The target was centromere protein M: MAVLRPQDQLPGLNTATILLVGTEDALLQQLADSMLKEDCASDLKVHLAQSLPLPSNVTRPRIDLIVFVVNLHSKYSLQNVEESLRHVDAAFFLGKVGFLATGAGRDSHCSVHRNTVLRLAQAYRSPLLFCDLEVDSFRVSMAQRLVRMLQVCAGHVPGVSALNLLSLMGSSENPSAEGL

The starting binder was a nanobody, numbered sequentially along its chain: QVQLVETGGGLVQAGGSLRLSCAASGRTFSFYSMAWFRQAPGTEREFVALISSSGSTNYADSVKGRFVISRDNDKNMAYLQMNSLKSEDTAIYYCGASLIESYSGPGSRDFISYWGQGTQVTVSS

In silico complex, binder last:
């Protein structure tokens, strides 16, 4: 009688899937393109949604990390994210959600106060990052950070769990316009 | 990496039906979103249909109700059932595989990571 062994290691679990949520369709697409160009060991997939919940005809996809993108020059962008957050299962807020605010580096007269987004991220116990995604070099750098975060959330980084996500990201890059 | 091969094209009378097949080689077929695009002479490649890795579908307005996209992950196949064909459906049909899935609108050719070589569909009046 031969002993059946599973195929050692489940290499099909080398997949890592991120969901980007936000109203900035072109910026989300550019960020996704930059992430997929990164050379990494994980098989990456990106989902793009303007809002949550996903359309009712969608079978719920497997997602390892959700990143909400807020445009600091659009109150609609913030409102859309706030409403979308109500549709996220509580288990995601154990290190599998992040916030990304764009537009912080342009003008001190943003429509959305930076402290409002900071308080939102704190209320959901999730990290907040700042990046002007329209600037290619900044977007590429952020894509690299997001790929690393995604790999942690998918369990692809030995000895690091999703609960360590804040320490790997740095809690946030607090812009010089902090007096907000 | 995935390689894609389309079959099933040909000549058909208006009002008729064809079923296109897309065979994928590679162990990660179920991971990709699969799409069909088409290109008529003198035009850009245009979106026809998409089926996500989870089975969700999206169609161009011009084909809704007439075309049905499907997939068989066990056989690494995607299909396009084309019914009620019109002369304006004449084009080269391309299968595509994508690592980006968008829920906000019709599929973009810019999301396609891998393309097949195409199969000609000709609808005669």
């Amino acid at each position: 009688m031969a002993v059946l062994r599973p195929q050692d290691q489940l290499p099909g679990l080398n997949t890592a899937t991120i969901l980007l949520v936000g109203t900035e369709d072109a910026l989300l697409q550019q960020l996704a393109d930059s992430m997929l160009k990164e050379d990494c060991a994980s098989d990456l997939k990106v989902h793009l949604a303007q809002s949550l919940p996903l359309p009712s005809n969608v079978t719920r996809p497997r997602i390892d990390l959700i990143v909400f993108v807020v445009n600091l020059h659009s109150k609609y962008s913030l409102q859309n994210v706030e409403e979308s957050l109500r549709h996220v299962d509580a288990a995601f807020f154990l290190g599998k959600v992040g916030f990304l605010a764009t537009g912080a580096g342009r003008d001190s007269h943003c429509s959305v106060h930076r402290n409002t987004v900071l308080r939102l991220a704190q209320a959901y116990r999730s990290p907040l990052l700042f990046c002007d995604l329209e600037v290619d070099s900044f977007r590429v750098s952020m894509a690299q950070r997001l790929v690393r975060m995604l790999q942690v959330c998918a369990g692809h980084v030995p000895g690091v769990s999703a609960l360590n996500l804040l320490s790997l990201m740095g809690s946030s890059e607090n812009p010089s316009a902090e007096g907000l | 990496q995935v390689q894609l091969v389309e079959t099933g094209g040909g000549l058909v009378q208006a009002g008729g039906s064809l079923r296109l097949s897309c065979a994928a080689s590679g162990r990660t077929f179920s991971f990709y979103s699969m799409a069909w695009f088409r290109q008529a002479p003198g035009t850009e490649r245009e979106f026809v249909a998409l089926i996500s890795s989870s089975g969700s579908t999206n169609y161009a307005d011009s084909v809704k109700g007439r075309f049905v996209i499907s997939r068989d992950n066990d056989k690494n196949m995607a299909y396009l059932q084309m019914n009620s064909l019109k002369s304006e459906d004449t084009a080269i049909y391309y299968c595509g595989a994508s690592l980006i899935e968008s829920y906000s609108g019709p599929g973009s050719r810019d999301f396609i990571s891998y393309w097949g070589q195409g199969t000609q569909v000709t609808v005669s009046s």

The site centred on a target strand running from Asp43 to Ala49. It was flanked by a helical face bearing Asp25, Gln29, Ala32 and Leu36, and by loop residues from Gln50 to Pro61. The binder's CDR3 paired with the strand through backbone hydrogen bonds, while CDR1 lay near target Asp43 and Lys45 and CDR2 near target Thr59. All structures and binding effects came from evaluating computer models, not from measurement.

## Round 1

When F31N, S56M, S102F and F111Y were introduced, the predicted verdict for binding was impairment. Binder Asn31 hydrogen-bonded to target Thr15 but gave up the phenylalanine's broad packing along the strand, and binder Met56 lost the serine's bonds to the target loop backbone. Binder Phe102 packed on target Leu48, while Tyr111 lost that contact. The starting design remained the template, the best design so far.

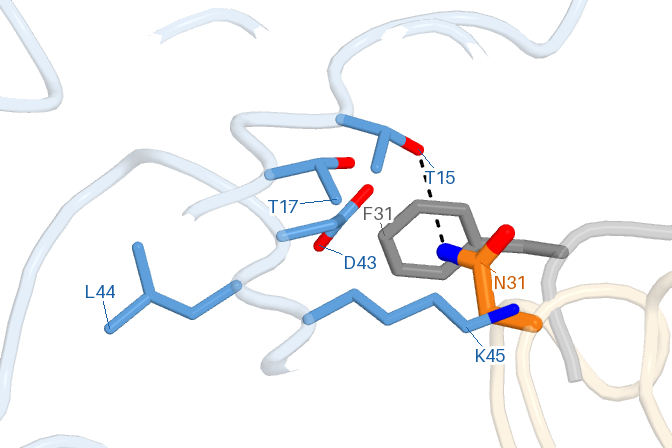
F31N beside target Thr15, Asp43 and Lys45, with the old side chain gray, the new one orange and target residues blue. Only one of the repeated predictions is pictured each time, with dashes for its possible hydrogen bonds; the description keeps to bonds found in a majority of the models.

## Round 2

The F31I, S56D and L99R edits boosted predicted affinity. Binder Asp56 packed on target Val58 and hydrogen-bonded to both the backbone and side chain of Thr59. Binder Arg99 kept the leucine's contacts and added a bond to the backbone of target Leu44. These polar gains may have outweighed the narrower packing of binder Ile31, now confined to target Asp43. This variant became the template.

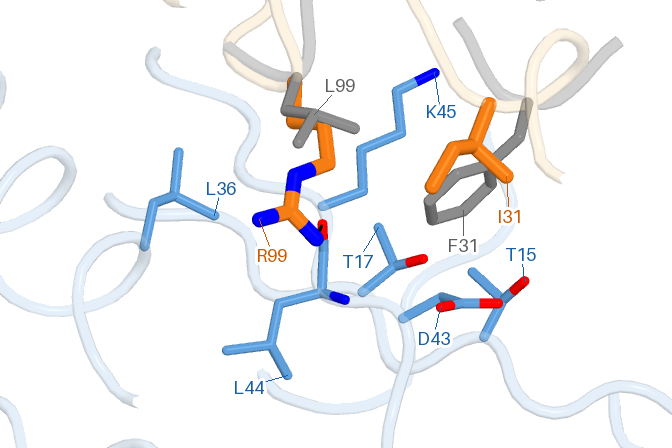
F31I and L99R with target Leu36, Asp43, Leu44 and Lys45.

## Round 3

With T28N, R99D, I100V and E101R in place, the binder was predicted to bind far more loosely. No reliable docking emerged, so the new contacts could not be read. Binder Glu101 had formed a salt bridge with target Lys45, making charge repulsion from arginine a plausible but untested cause. The template was kept.

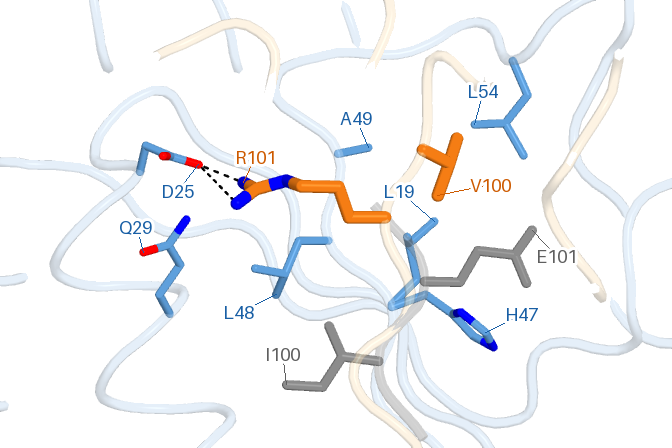
E101R and I100V with target Gln29, His47 and Leu48.

## Round 4

In silico, the affinity of the I31Q, D56Y and F111N variant declined sharply relative to the template. Binder Tyr56 packed on target Pro55 and Val58 but lost the bonds to Thr59, and binder Asn111 gave up an aromatic ring's packing on target Gln29 and Leu48. A new bond from binder Gln31 to target Thr15 apparently could not compensate. The edits were dropped.

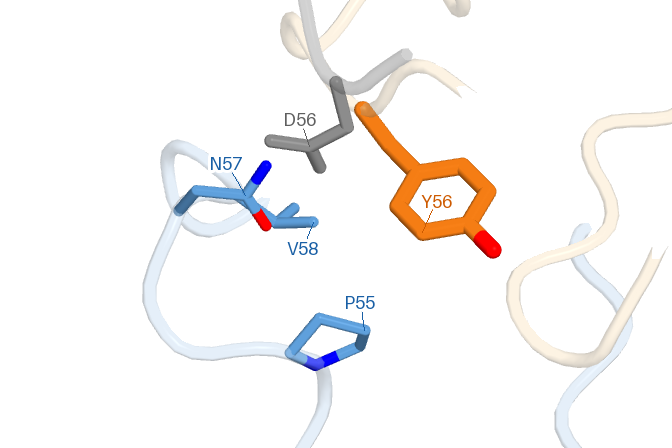
D56Y near target Pro55, Asn57 and Val58, with the old binder superimposed on the new pose.

## Round 5

When I31A, D56I, S104I and D110S were introduced, the computed verdict was severe impairment. Binder Ile104 packed more widely than serine, against target Asp25 and Leu48 through Gln50, and binder Ala31 still touched target Asp43. However, binder Ile56 could not hydrogen-bond to target Thr59, Ser110 made no lasting contact, and Phe111 left target Leu48. The losses probably outweighed the added packing, and the template stood.

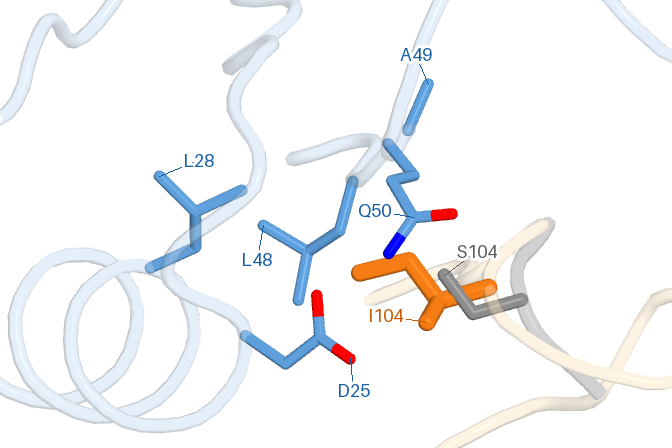
S104I among target Asp25, Leu48, Ala49 and Gln50.

## Round 6

The R99N, I100V, Y103T and S104P edits greatly compromised predicted affinity. The binder shifted on the target, although its Asn99 preserved the arginine's contacts. The shorter binder Val100 no longer reached target Ala32 or Leu36, binder Thr103 lost target His47 and Val58, and binder Pro104 left target Gln50. Smaller side chains seemed to underfill the centre of the site. None was carried forward.

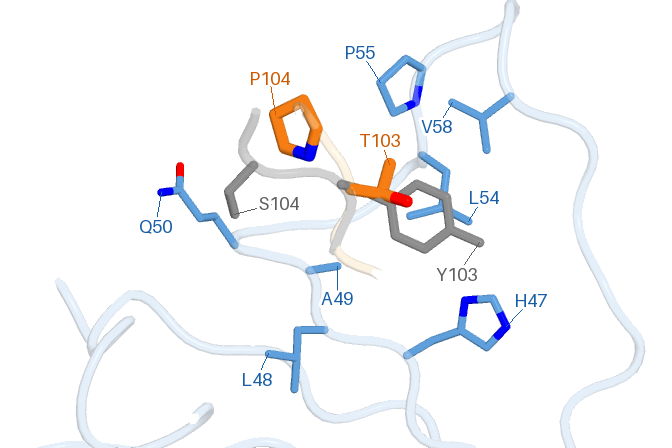
Y103T and S104P with target His47, Gln50, Leu54, Pro55 and Val58.

## Round 7

Once I31F, R99V, Y103Q and F111W were made, the binder was expected to bind much more loosely. The model found no dependable arrangement, so no single edit could be blamed. As in round 6, the binder had lost Tyr103, whose ring packed against target His47, Leu54, Pro55 and Val58. The template was unchanged.

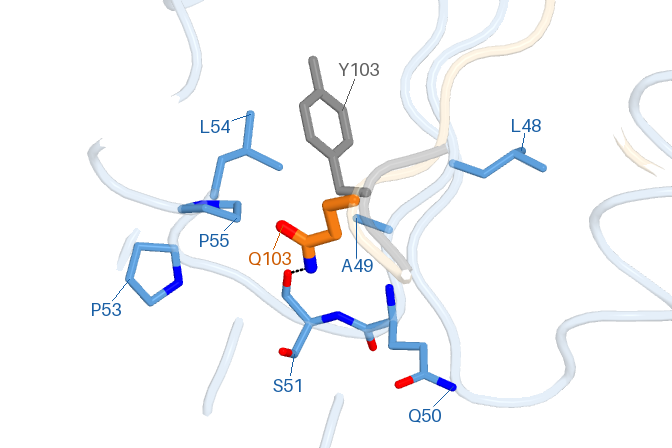
Y103Q near target Leu48, Leu54 and Pro55.

## Round 8

In silico, the F111Y variant's affinity improved over the template. Binder Tyr111 kept the packing on target Gln29 and Leu48, and elsewhere binder Thr28 gained a hydrogen bond to target Asp43. The added hydroxyl showed no partner, so the contacts did not fully explain the gain. Tested alone, an edit from the unsuccessful round 1 combination proved favorable here, and it entered the template.

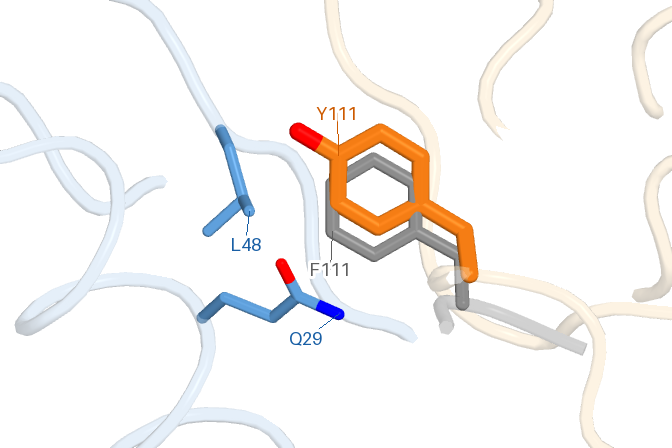
F111Y against target Gln29 and Leu48.

## Round 9

When S54Y, R99K and S104L were introduced, the predicted verdict was impairment. Binder Tyr54 reached target His47, Pro61 and the Arg62 backbone, and binder Leu104 packed broadly around target Ala49. Binder Lys99, however, lost the arginine's bonds to the backbone of target Leu36 and Leu44. The branched guanidinium group may have bridged these sites better than a single amine. The edits were discarded.

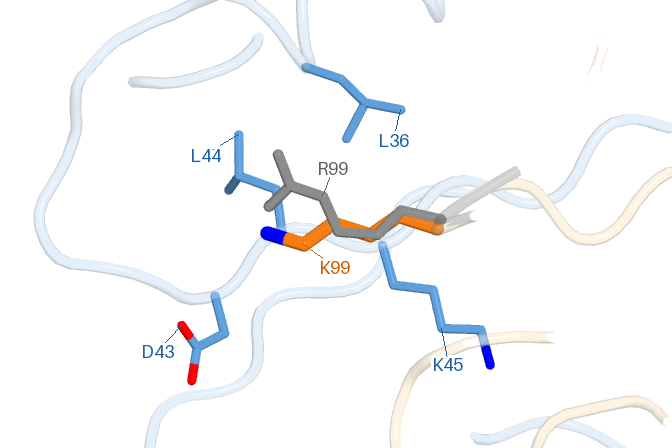
R99K near target Leu36 and Leu44.

## Round 10

The D110Q edit compromised modelled affinity. Binder Asp110 had made a backbone hydrogen bond to target Gln29, whereas Gln110 only grazed that residue. Because glutamine has the same backbone, the side chain presumably influenced how the loop sat. The template kept its aspartate.

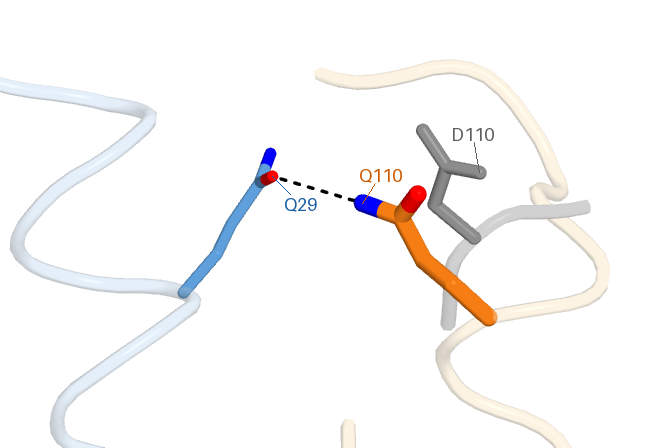
D110Q beside target Gln29.

## Round 11

With T28H in place, the binder was predicted to bind about as before. Binder His28 retained the hydrogen bond to target Asp43 and added some packing on it. Either polar side chain seemed adequate at this edge of the site, and threonine stayed.

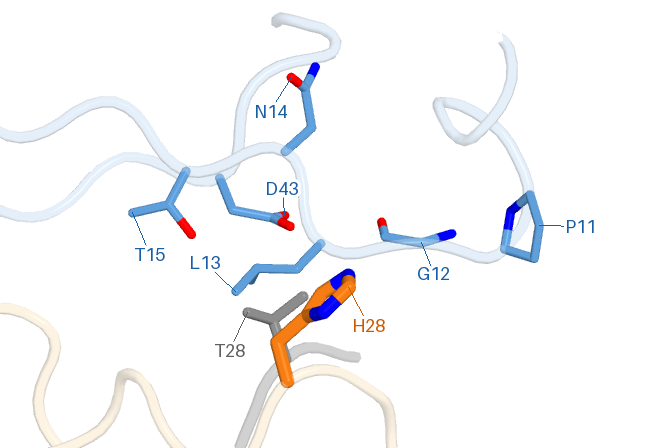
T28H near target Thr15 and Asp43.

## Round 12

In silico, the affinity of the I100V and Y111F variant declined relative to the template. Binder Val100, shorter by one carbon, kept target Leu48 but again lost Ala32 and Leu36. Binder Phe111 packed as tyrosine had, but it reversed the favorable edit of round 8, so valine could not be assigned the whole loss. Neither edit was kept.

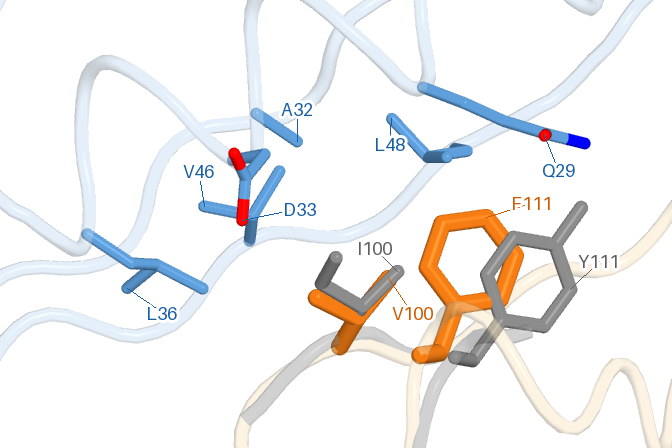
I100V and Y111F with target Gln29, Ala32, Leu36 and Leu48.

## Round 13

When S33D and S104D were introduced, the computed verdict was improvement. Binder Asp33 turned a hydrogen bond with target Lys45 into a salt bridge, joining binder Glu101 at that positive charge. Binder Asp104 kept its packing on target Gln50 and bonded to its backbone. Either gain could have contributed, and both edits joined the template.

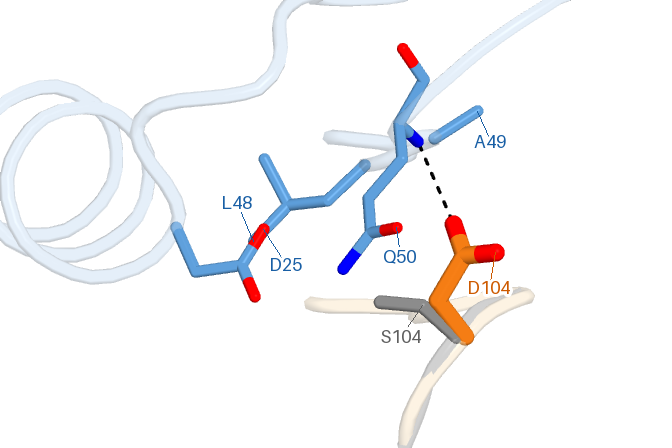
S104D near target Ala49 and Gln50.

## Round 14

The R27I, D33R, D56Y and D110T edits heavily compromised predicted affinity. Binder Ile27 lost a salt bridge to target Asp43, and binder Arg33 lost the one to target Lys45, whose charge it now shared. Binder Tyr56 again forfeited the bonds to target Thr59, and binder Thr110 scarcely met target Gln29. These combined polar losses probably explained the fall, and the template stood.

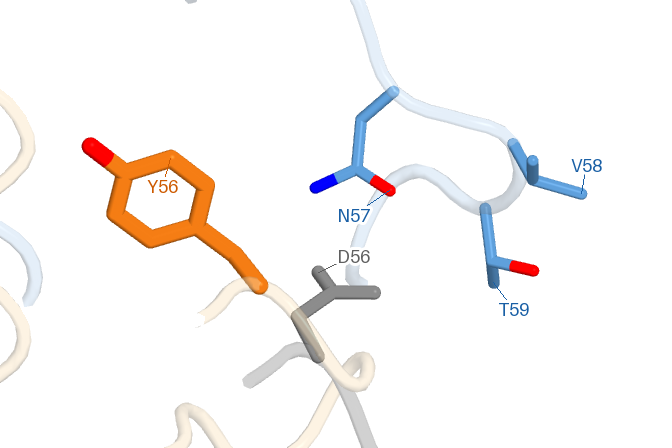
D56Y near target Asn57, Val58 and Thr59.

## Round 15

Once R27M, G105N, D110R and S113G were made, the binder was predicted to bind more tightly. Binder Arg110 formed a salt bridge with target Asp25 and added packing and side-chain hydrogen bonding at Gln29. Binder Asn105 and Tyr111 also bonded to target Asp25. Binder Met27 and Gly113 made no persistent contact, so the network around that acid apparently outweighed the lost bridge to target Asp43. This variant became the template.

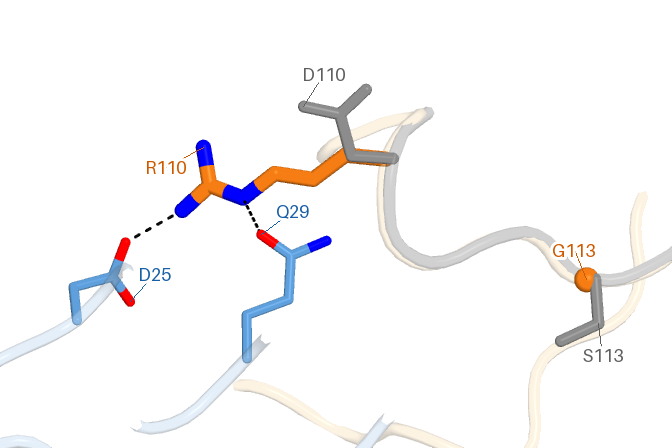
D110R and S113G with target Asp25 and Gln29.

## Round 16

In silico, the R110K variant's affinity was on par with the template. Binder Lys110 kept the salt bridge to target Asp25 and the packing and backbone bond at Gln29, losing only the side-chain hydrogen bond. Positive charge and reach therefore seemed to matter more than the particular basic group. Arginine was retained.

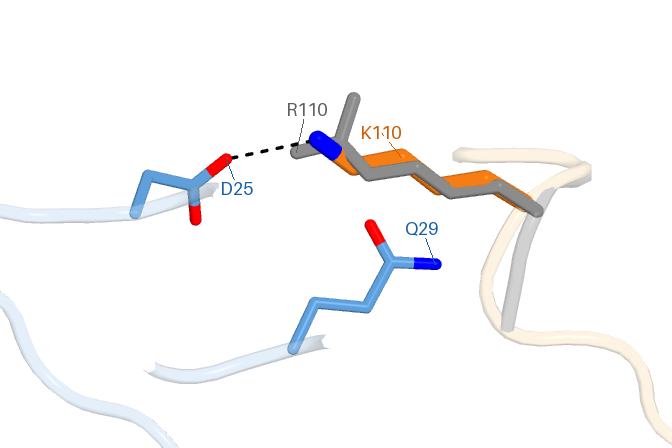
R110K with target Asp25 and Gln29.

## The final design and its site

The best design was the round 15 template, predicted to bind far better than the start through a confidently modelled interface: QVQLVETGGGLVQAGGSLRLSCAASGMTFSIYDMAWFRQAPGTEREFVALISSSGDTNYADSVKGRFVISRDNDKNMAYLQMNSLKSEDTAIYYCGASRIESYDNPGSRRYIGYWGQGTQVTVSS

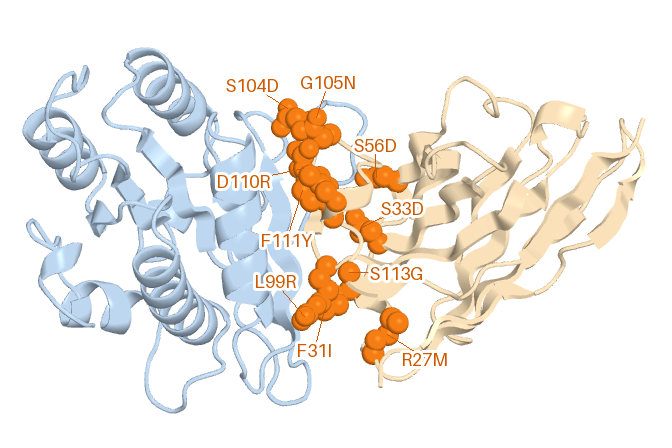
The final complex, with the target pale blue, the binder pale orange and side chains that differ from the start as orange spheres.

The predictions favored a binder whose residues 99, 101 and 103 paired with the target backbone at Val46 and Leu48. Around this core, binder Ile100 spanned target Ala32, Leu36 and Leu48, Tyr103 lay between target His47 and the loop, and Tyr111 covered target Gln29 and Leu48.

The favored polar side chains complemented their neighbors. Acids at binder positions 33 and 101 met target Lys45, while arginine or lysine at 110, supported by Asn105, met target Asp25. Binder Asp56 bonded to target Thr59, and binder Asp104 and Arg99 to exposed target backbone.

Although mostly tested in combination, the changes to avoid appeared to be positive charge facing target Lys45, smaller side chains at binder positions 100, 103 and 111, and hydrophobic or aromatic replacements at 56 and 104.